Substitutions in a nanobody against a DUF2116 family protein

The starting design is a 113-residue nanobody that rests its three CDR loops and some framework against a mostly helical face of its target, a DUF2116 family Zn-ribbon domain-containing protein from Hymenobacteraceae. All structures and binding outcomes here are computed, not measured.

Target: METKGKHCGHCGEPLAGRADKKFCSDQCRARSGNQRKLQDRGERAMRDINLVLRRNRQILQRFSPEGKTTLRREALSLAGFDFRYLTHLYRTQKGNTYHFCYDYGYLLLPEEKVLIVNHQAYMER

Starting binder: QVQLQESGGGLVQPGGSLRLSCAASGTSISESLMGWYRQAPGKERELVASIFFLGTIKYAESVEGRFTISRDNVKNTLYLQMNSLKPEDTAMYYCRDWVTESWGQGTQVTVSS

Modelled complex:
């Protein structure tokens, strides 16, 4: 009679033997541990990226509390804005690209300037 | 009406120290991006140091380790502590508020033997 009710914690194959056995082999036990480590790194990366995005949003909001402001790009850099992180882009029909950190974003302008904006309903796509 | 008033400049020997002050009125520096610029004769105005209220501080490479930017939110005053001064630090020093786009009138620092 085949054993029923317990399975390898990694591959799912039926286990035989002692009731405290959790993996069918040392390979499966090691692979389960490696999968957990990869998942933990992923969760940390998401939290770290979110912290950067939240700080970026605070910076944009501080410079544009009423939703629309032009300033030199240098001011964002000096405030600690990280241009590598954004949540999404909004491209207009004229080819302008707004870079958003949640509900605040910016458009790059000539002469090292930026236009900071807040999210508008017409930007939902 | 926003006004920034610098003080604390003067003549000092190489290796000496000075502390510059920038008293702000008509605005609060506690939630702003503040900074110090300097301009030597015949040169362009350059950033020396900046401080953002969320904690970010930046220094020009030429002054890092010798200068310290700070602020007193109660006195509404920005500071620049300048240590180990060198002749090349000789310049007019200006206070900047990026949020109001305001400048001070400047205070002269002269480092000579």
């Amino acid at each position: 009679m085949e054993t029923k009710g317990k399975h390898c914690g990694h591959c799912g194959e039926p286990l035989a033997g002692r009731a405290d056995k959790k993996f069918c082999s040392d390979q499966c036990r090691a692979r389960s541990g490696n999968q957990r480590k990869l998942q933990d790194r992923g969760e940390r990366a998401m939290r770290d990226i979110n912290l950067v995005l939240r700080r970026n949003r605070q910076i944009l909001q501080r410079f544009s509390p009423e939703g629309k402001t032009t300033l030199r790009r240098e001011a964002l850099s000096l405030a600690g804005f990280d241009f590598r992180y954004l949540t999404h882009l909004y491209r207009t029909q004229k080819g302008n690209t707004y870079h958003f950190c949640y509900d605040y974003g910016y458009l790059l302008l000539p002469e090292e300037k930026v236009l900071i904006v807040n999210h508008q309903a017409y930007m939902e796509r | 009406q926003v006004q920034l008033q610098e003080s604390g400049g003067g003549l000092v020997q190489p290796g000496g120290s000075l502390r510059l002050s920038c008293a702000a009125s008509g605005t609060s520096i506690s939630e702003s991006l503040m900074g110090w610029y300097r301009q030597a004769p015949g040169k362009e105005r350059e950033l020396v140091a900046s401080i953002f209220f969320l904690g970010t501080i930046k220094y020009a490479e030429s002054v890092e380790g010798r200068f310290t930017i700070s602020r007193d939110n109660v006195k509404n005053t920005l500071y620049l502590q300048m240590n180990s001064l060198k002749p090349e630090d000789t310049a007019m020093y200006y206070c900047r508020d990026w949020v109001t786009e305001s400048w001070g009138q400047g205070t002269q620092v002269t480092v000579s033997s």

Numbering runs sequentially along each chain, without an antibody scheme. Binder L33, F52 and W98 cover a hydrophobic patch of target I59, F63, A75, L78 and A79, bordered by the charged R55, R62 and E74. Each mutant is made from, and compared with, the current lead, initially this design.

Binder L33 touches target F63, A75 and L78, F52 touches I59, F63 and A79, and F53 touches R62. Do L to V at position 33, F to N at 52 and F to H at 53 weaken binding?

Result: Yes, predicted binding weakens. No reliable pose emerges, perhaps because smaller or more polar side chains cover the patch poorly.

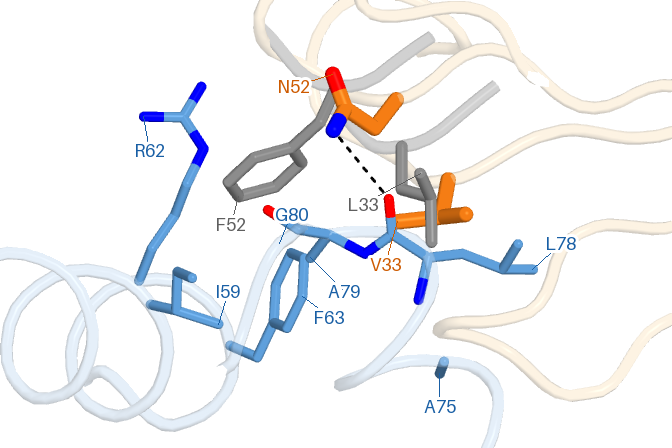
L to V at 33 and F to N at 52 near target I59, F63 and L78, with old side chains gray, new ones orange and target residues blue. These views use one predicted model apiece and draw its polar contacts as dashes; the text goes by what most predictions agree on, which may be fewer bonds.

Binder M34 has no steady contact, F52 lies on the patch, and L54 touches target Q58 and makes a backbone hydrogen bond to R55. Would M to I at position 34, F to D at 52 and L to F at 54 leave binding unaffected?

Result: No, predicted binding rises, and this becomes the current lead. D52 sits on target A79 and G80, F54 spans R55, Q58 and I59, and binder F53 gains I59 and F63. The two rings may take over the old F52's role, outweighing lost hydrogen bonds from binder Y37 and T56, but no substitution is isolated.

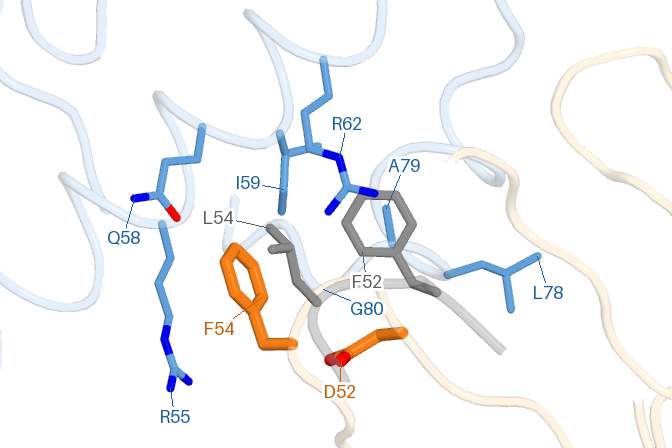
F to D at 52 and L to F at 54 near target R55, Q58, I59 and A79.

Binder L33 now rests on target L78 and A79. What would you anticipate from L to I at position 33?

Result: A large predicted decline, with no dependable pose. That is hard to explain for so modest a change in shape.

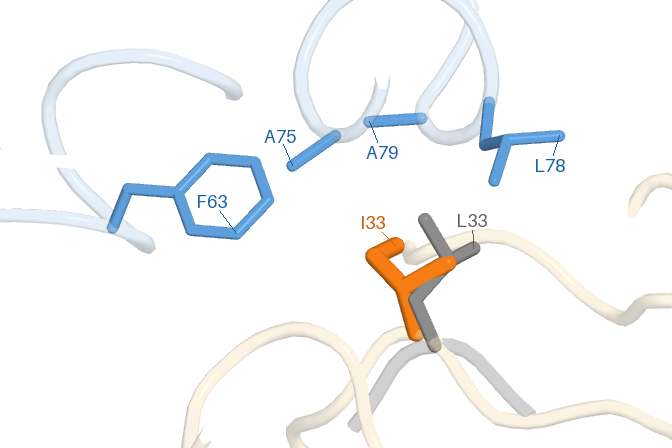
L to I at 33 near target F63, L78 and A79.

Binder S30 grazes target R62, L33 contacts L78 and A79, and E101 grazes R72. Do S to A at position 30, L to Y at 33 and E to Y at 101 strengthen, weaken or preserve binding?

Result: They greatly weaken it, by this estimate. The binder cannot be placed with confidence, so crowding by Y33 is only a guess.

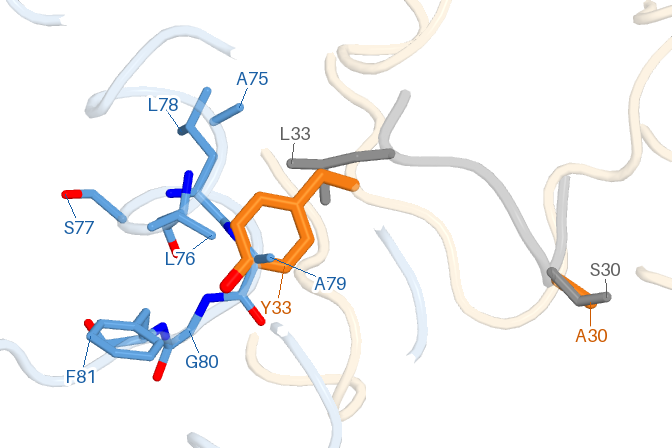
L to Y at 33 and S to A at 30, overlaid on the lead's pose near target L78 and A79.

Binder L33 touches target L78 and A79, while I57 has no steady partner. What is the expected outcome of L to I at position 33 with I to P at 57?

Result: Probably improved binding, and the mutant becomes the current lead. I33 keeps both contacts, and binder E101 settles against target R72. Proline is the only difference from the earlier I33 mutant, yet it makes no steady contact, so it may act by shaping CDR2.

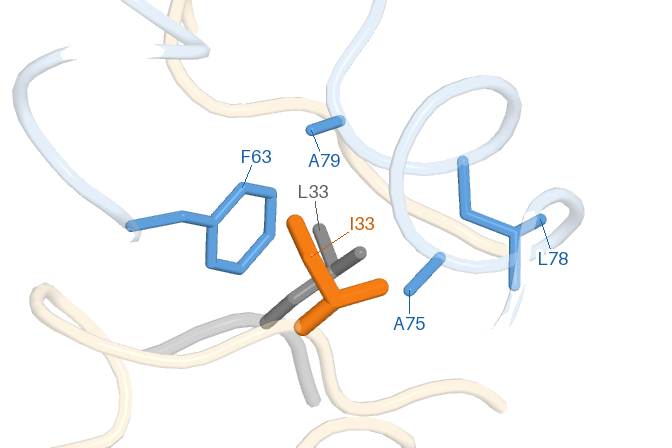
L to I at 33 beside target F63, L78 and A79.

Binder I33 touches target L78 and A79, D52 touches A79 and G80, and F54 touches R55, Q58 and I59. Do I to L at position 33, D to P at 52 and F to M at 54 weaken binding?

Result: Yes, sharply, in the prediction. L33 adds target A75, P52 loses G80, and M54 keeps the same partners. These small shifts do not explain the size of the drop.

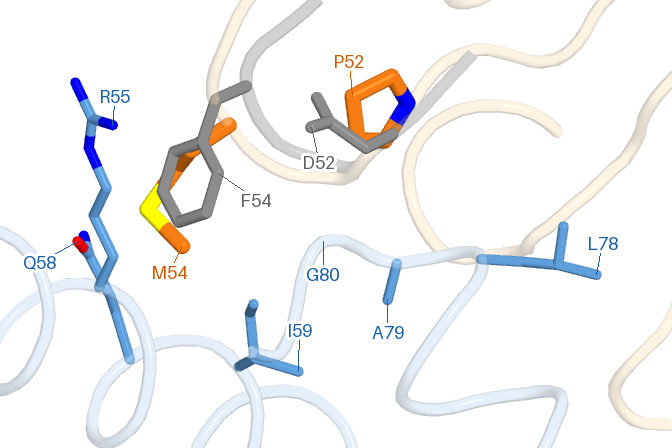
F to M at 54 and D to P at 52 near target R55, I59 and G80.

Binder W98 lies against target E74, A75 and L78, with I33 and F54 placed as before. Would I to F at position 33, F to W at 54 and W to M at 98 leave binding unaffected?

Result: No, predicted binding drops. F33 adds target F63, W54 keeps its partners, and M98 holds only L78. Binder F53 loses target I59 and a backbone hydrogen bond with A79, suggesting that the larger rings unseat CDR2.

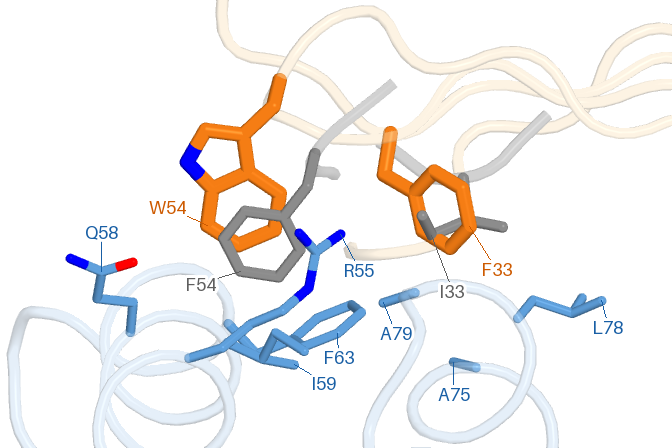
F to W at 54 and I to F at 33 near target I59, F63 and A79.

Binder S30 makes a backbone hydrogen bond to target R62. What would you anticipate from S to K at position 30?

Result: Essentially no predicted change, so the lead stays. K30 keeps the bond, which needs no particular side-chain group.

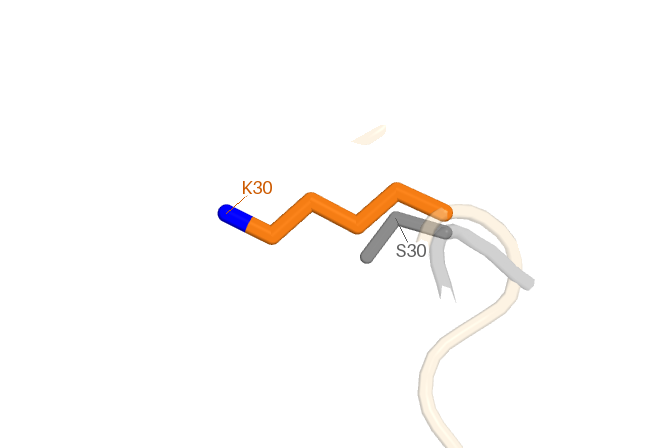
S to K at 30, with no target residue close enough to draw.

Binder S50 brushes target L78, and F54 covers R55, Q58 and I59. What is your best estimate for S to V at position 50 with F to E at 54?

Result: Much weaker predicted binding, with no trustworthy pose. Glutamate might seem suited to target R55, but it probably cannot replace a ring against I59. V50 may also contribute.

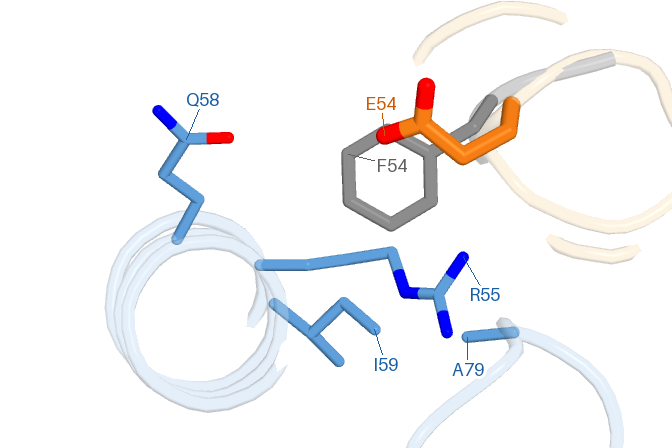
F to E at 54 near target R55, Q58 and I59.

With binder S30 bonded through its backbone to target R62, what is the expected outcome of S to N at position 30?

Result: Probably unchanged binding, and the lead keeps serine. N30 makes the same modelled bond, again suggesting that the main chain does the work.

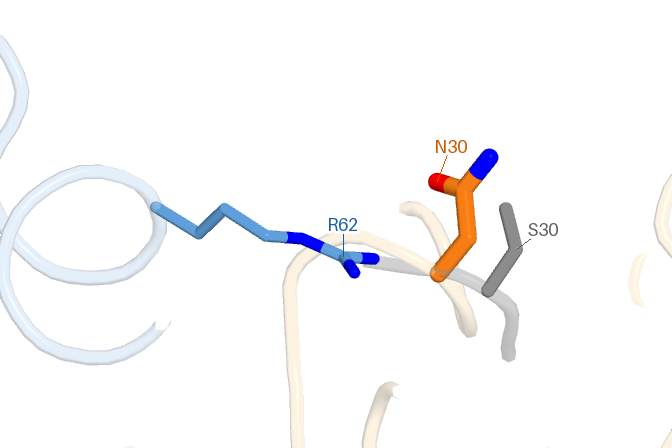
S to N at 30 beside target R62.

Binder I51 skims target L78, F53 contacts I59, R62, F63 and A79, and F54 contacts R55, Q58 and I59. Do I to V at position 51 and F to Y at both 53 and 54 weaken binding?

Result: Yes, predicted binding falls steeply. V51 and Y53 keep their contacts, and Y54 even forms hydrogen bonds to target Q58 and the R55 backbone. Taking hydroxyls out of water may cost more than these bonds return.

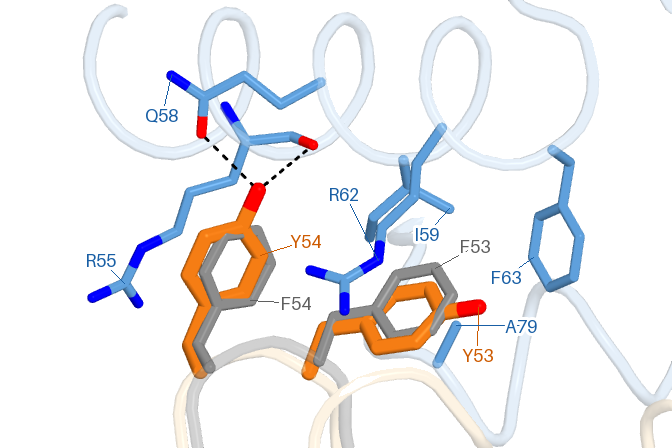
F to Y at 53 and 54 near target R55, Q58, I59 and F63.

Binder S30 bonds to target R62, and I33 rests on L78 and A79. Would S to G at position 30 with I to F at 33 leave binding unaffected?

Result: No, computed binding drops heavily. F33 adds target F63 and A75, but G30 loses R62, and binder V99 and E101 lose F63 and R72 respectively. Glycine's flexibility or the ring's bulk could be responsible.

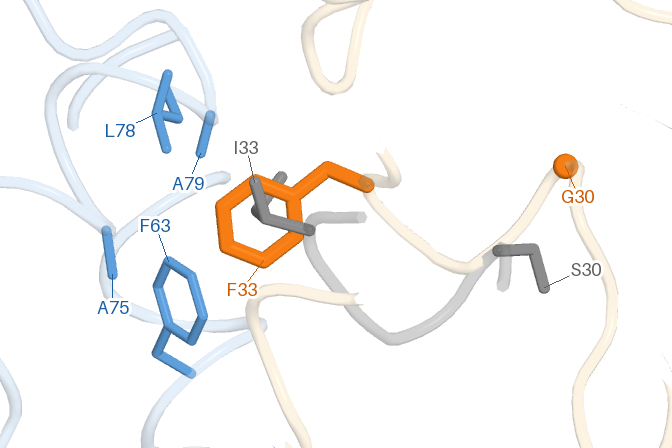
I to F at 33 and S to G at 30 near target F63, A75 and L78.

Binder I33 and W98 share target L78, and E101 touches R72. What would you anticipate from I to N at position 33, W to Y at 98 and E to H at 101?

Result: A large predicted decline, with the pose uncertain. A polar N33 facing hydrophobic target L78 and A79 is a plausible cause.

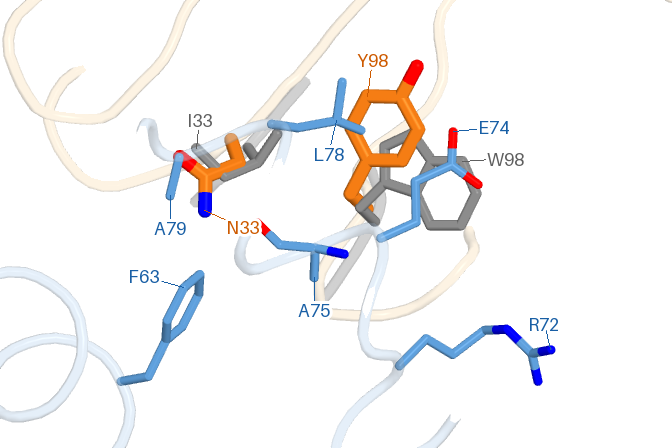
W to Y at 98 and I to N at 33, overlaid on the lead's pose near target E74 and L78.

Binder W98 contacts target E74, A75 and L78. Does W to Y at position 98 alone strengthen, weaken or preserve binding?

Result: It preserves it, by this estimate, and the lead stays. Y98 trades contact with target A75 for a hydrogen bond to E74. This points toward N33 or H101 in the previous decline.

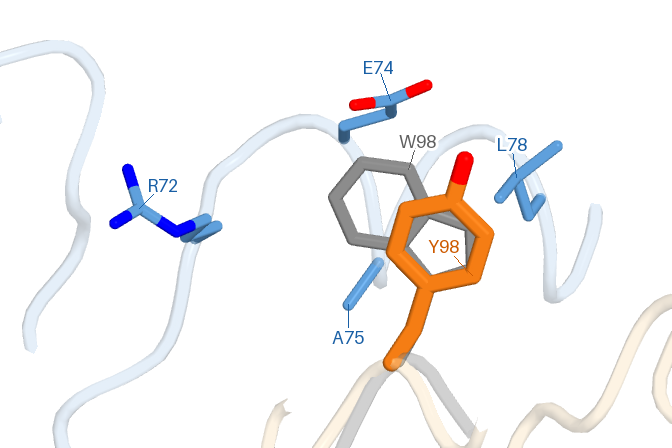
W to Y at 98 near target E74, A75 and L78.

Binder S28 has no steady contact, and D52 sits on target A79 and G80. What is the expected outcome of S to T at position 28 with D to F at 52?

Result: Much diminished binding is predicted, with no reliable pose. F52 fits the starting design, but may now compete with binder F53 for target I59 and F63.

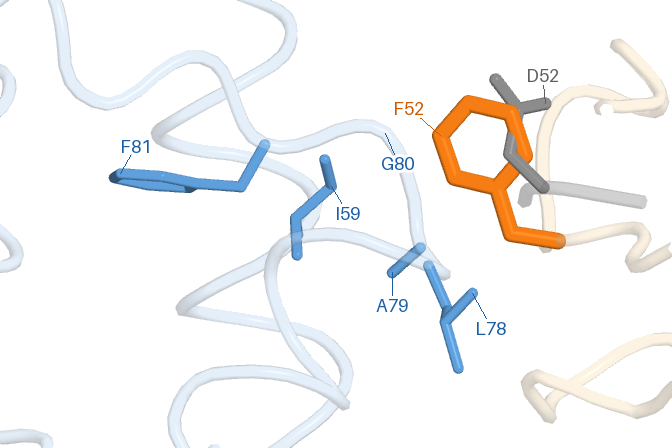
D to F at 52, overlaid on the lead's pose near target I59, A79 and G80.

Binder I33, S50 and D52 line target L78 through G80, S50 only lightly. Do I to M at position 33, S to G at 50 and D to T at 52 weaken binding?

Result: Yes, greatly, in the model. All three keep their partners and M33 adds target F63, while the R62 bond shifts from binder S30 to E31. Binder V99 and E101 again lose F63 and R72, suggesting that CDR3 is displaced.

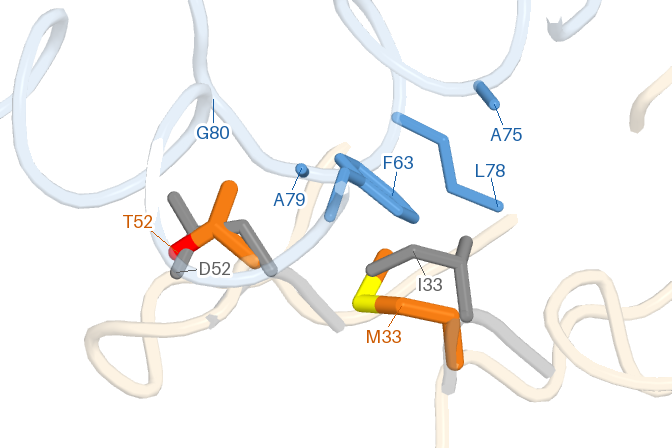
I to M at 33 and D to T at 52 near target F63, A79 and G80.

Binder S30 bonds to target R62, and I33 touches L78 and A79. Would S to Q at position 30 with I to W at 33 leave binding unaffected?

Result: No, predicted binding plunges, leaving no convincing pose. Since position 30 accepts lysine and asparagine, tryptophan's bulk is the likelier cause.

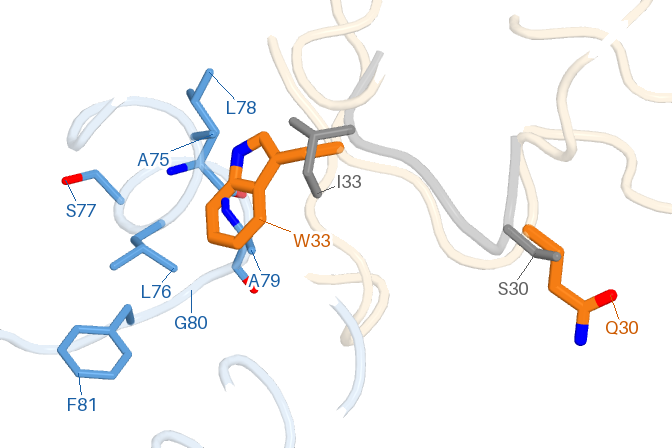
I to W at 33 and S to Q at 30, overlaid on the lead's pose near target L78 and A79.

Binder W98 covers target E74, A75 and L78. What would you anticipate from W to A at position 98?

Result: A large predicted improvement, making this the current lead. A98 touches only target A75, but E74 gains a hydrogen bond from binder Y37 and a salt bridge from binder R96. Removing the ring probably lets these polar partners reach the carboxylate.

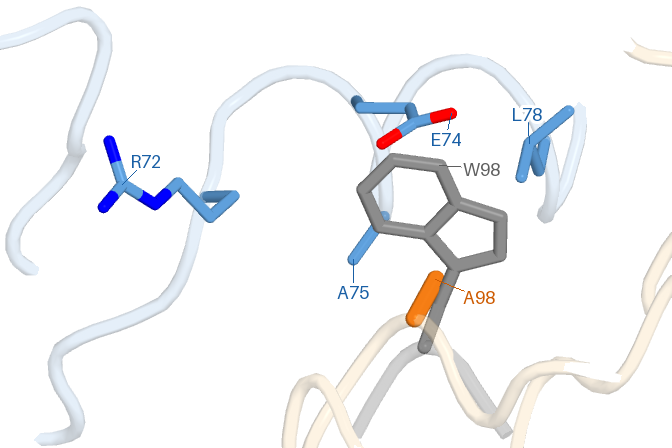
W to A at 98 near target R72, E74 and A75.

This mutant is the best overall, carrying I33, I34, D52, F54, P57 and A98. It is predicted to bind far better than the start, with a confidently modelled interface.

Final binder: QVQLQESGGGLVQPGGSLRLSCAASGTSISESIIGWYRQAPGKERELVASIDFFGTPKYAESVEGRFTISRDNVKNTLYLQMNSLKPEDTAMYYCRDAVTESWGQGTQVTVSS

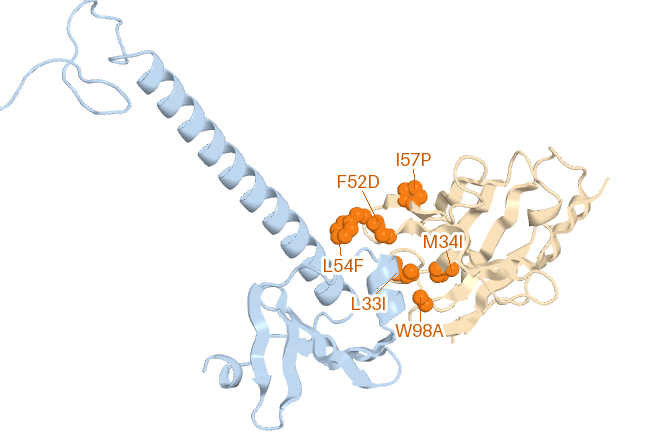
The final complex, with the target pale blue, the binder pale orange and side chains changed from the start as orange spheres.

The predictions favor a hydrophobic center with polar partners at its edge. Phenylalanines at binder positions 53 and 54 cover the target helix from R55 to F63, while a compact D52 sits on A79 and G80. Position 33 suits a medium aliphatic side chain against target L78 and A79, although isoleucine succeeds only alongside P57. A small residue at 98 appears to let binder Y37 and R96 engage target E74, while binder E101 pairs with R72 and V99 touches F63. Position 30 holds target R62 through its backbone and accepts serine, lysine or asparagine.

The predictions argue against aromatic or polar residues at 33, restoring the ring at 52, tyrosines at 53 and 54, and a negative charge at 54, though these warnings all come from mutants with several substitutions.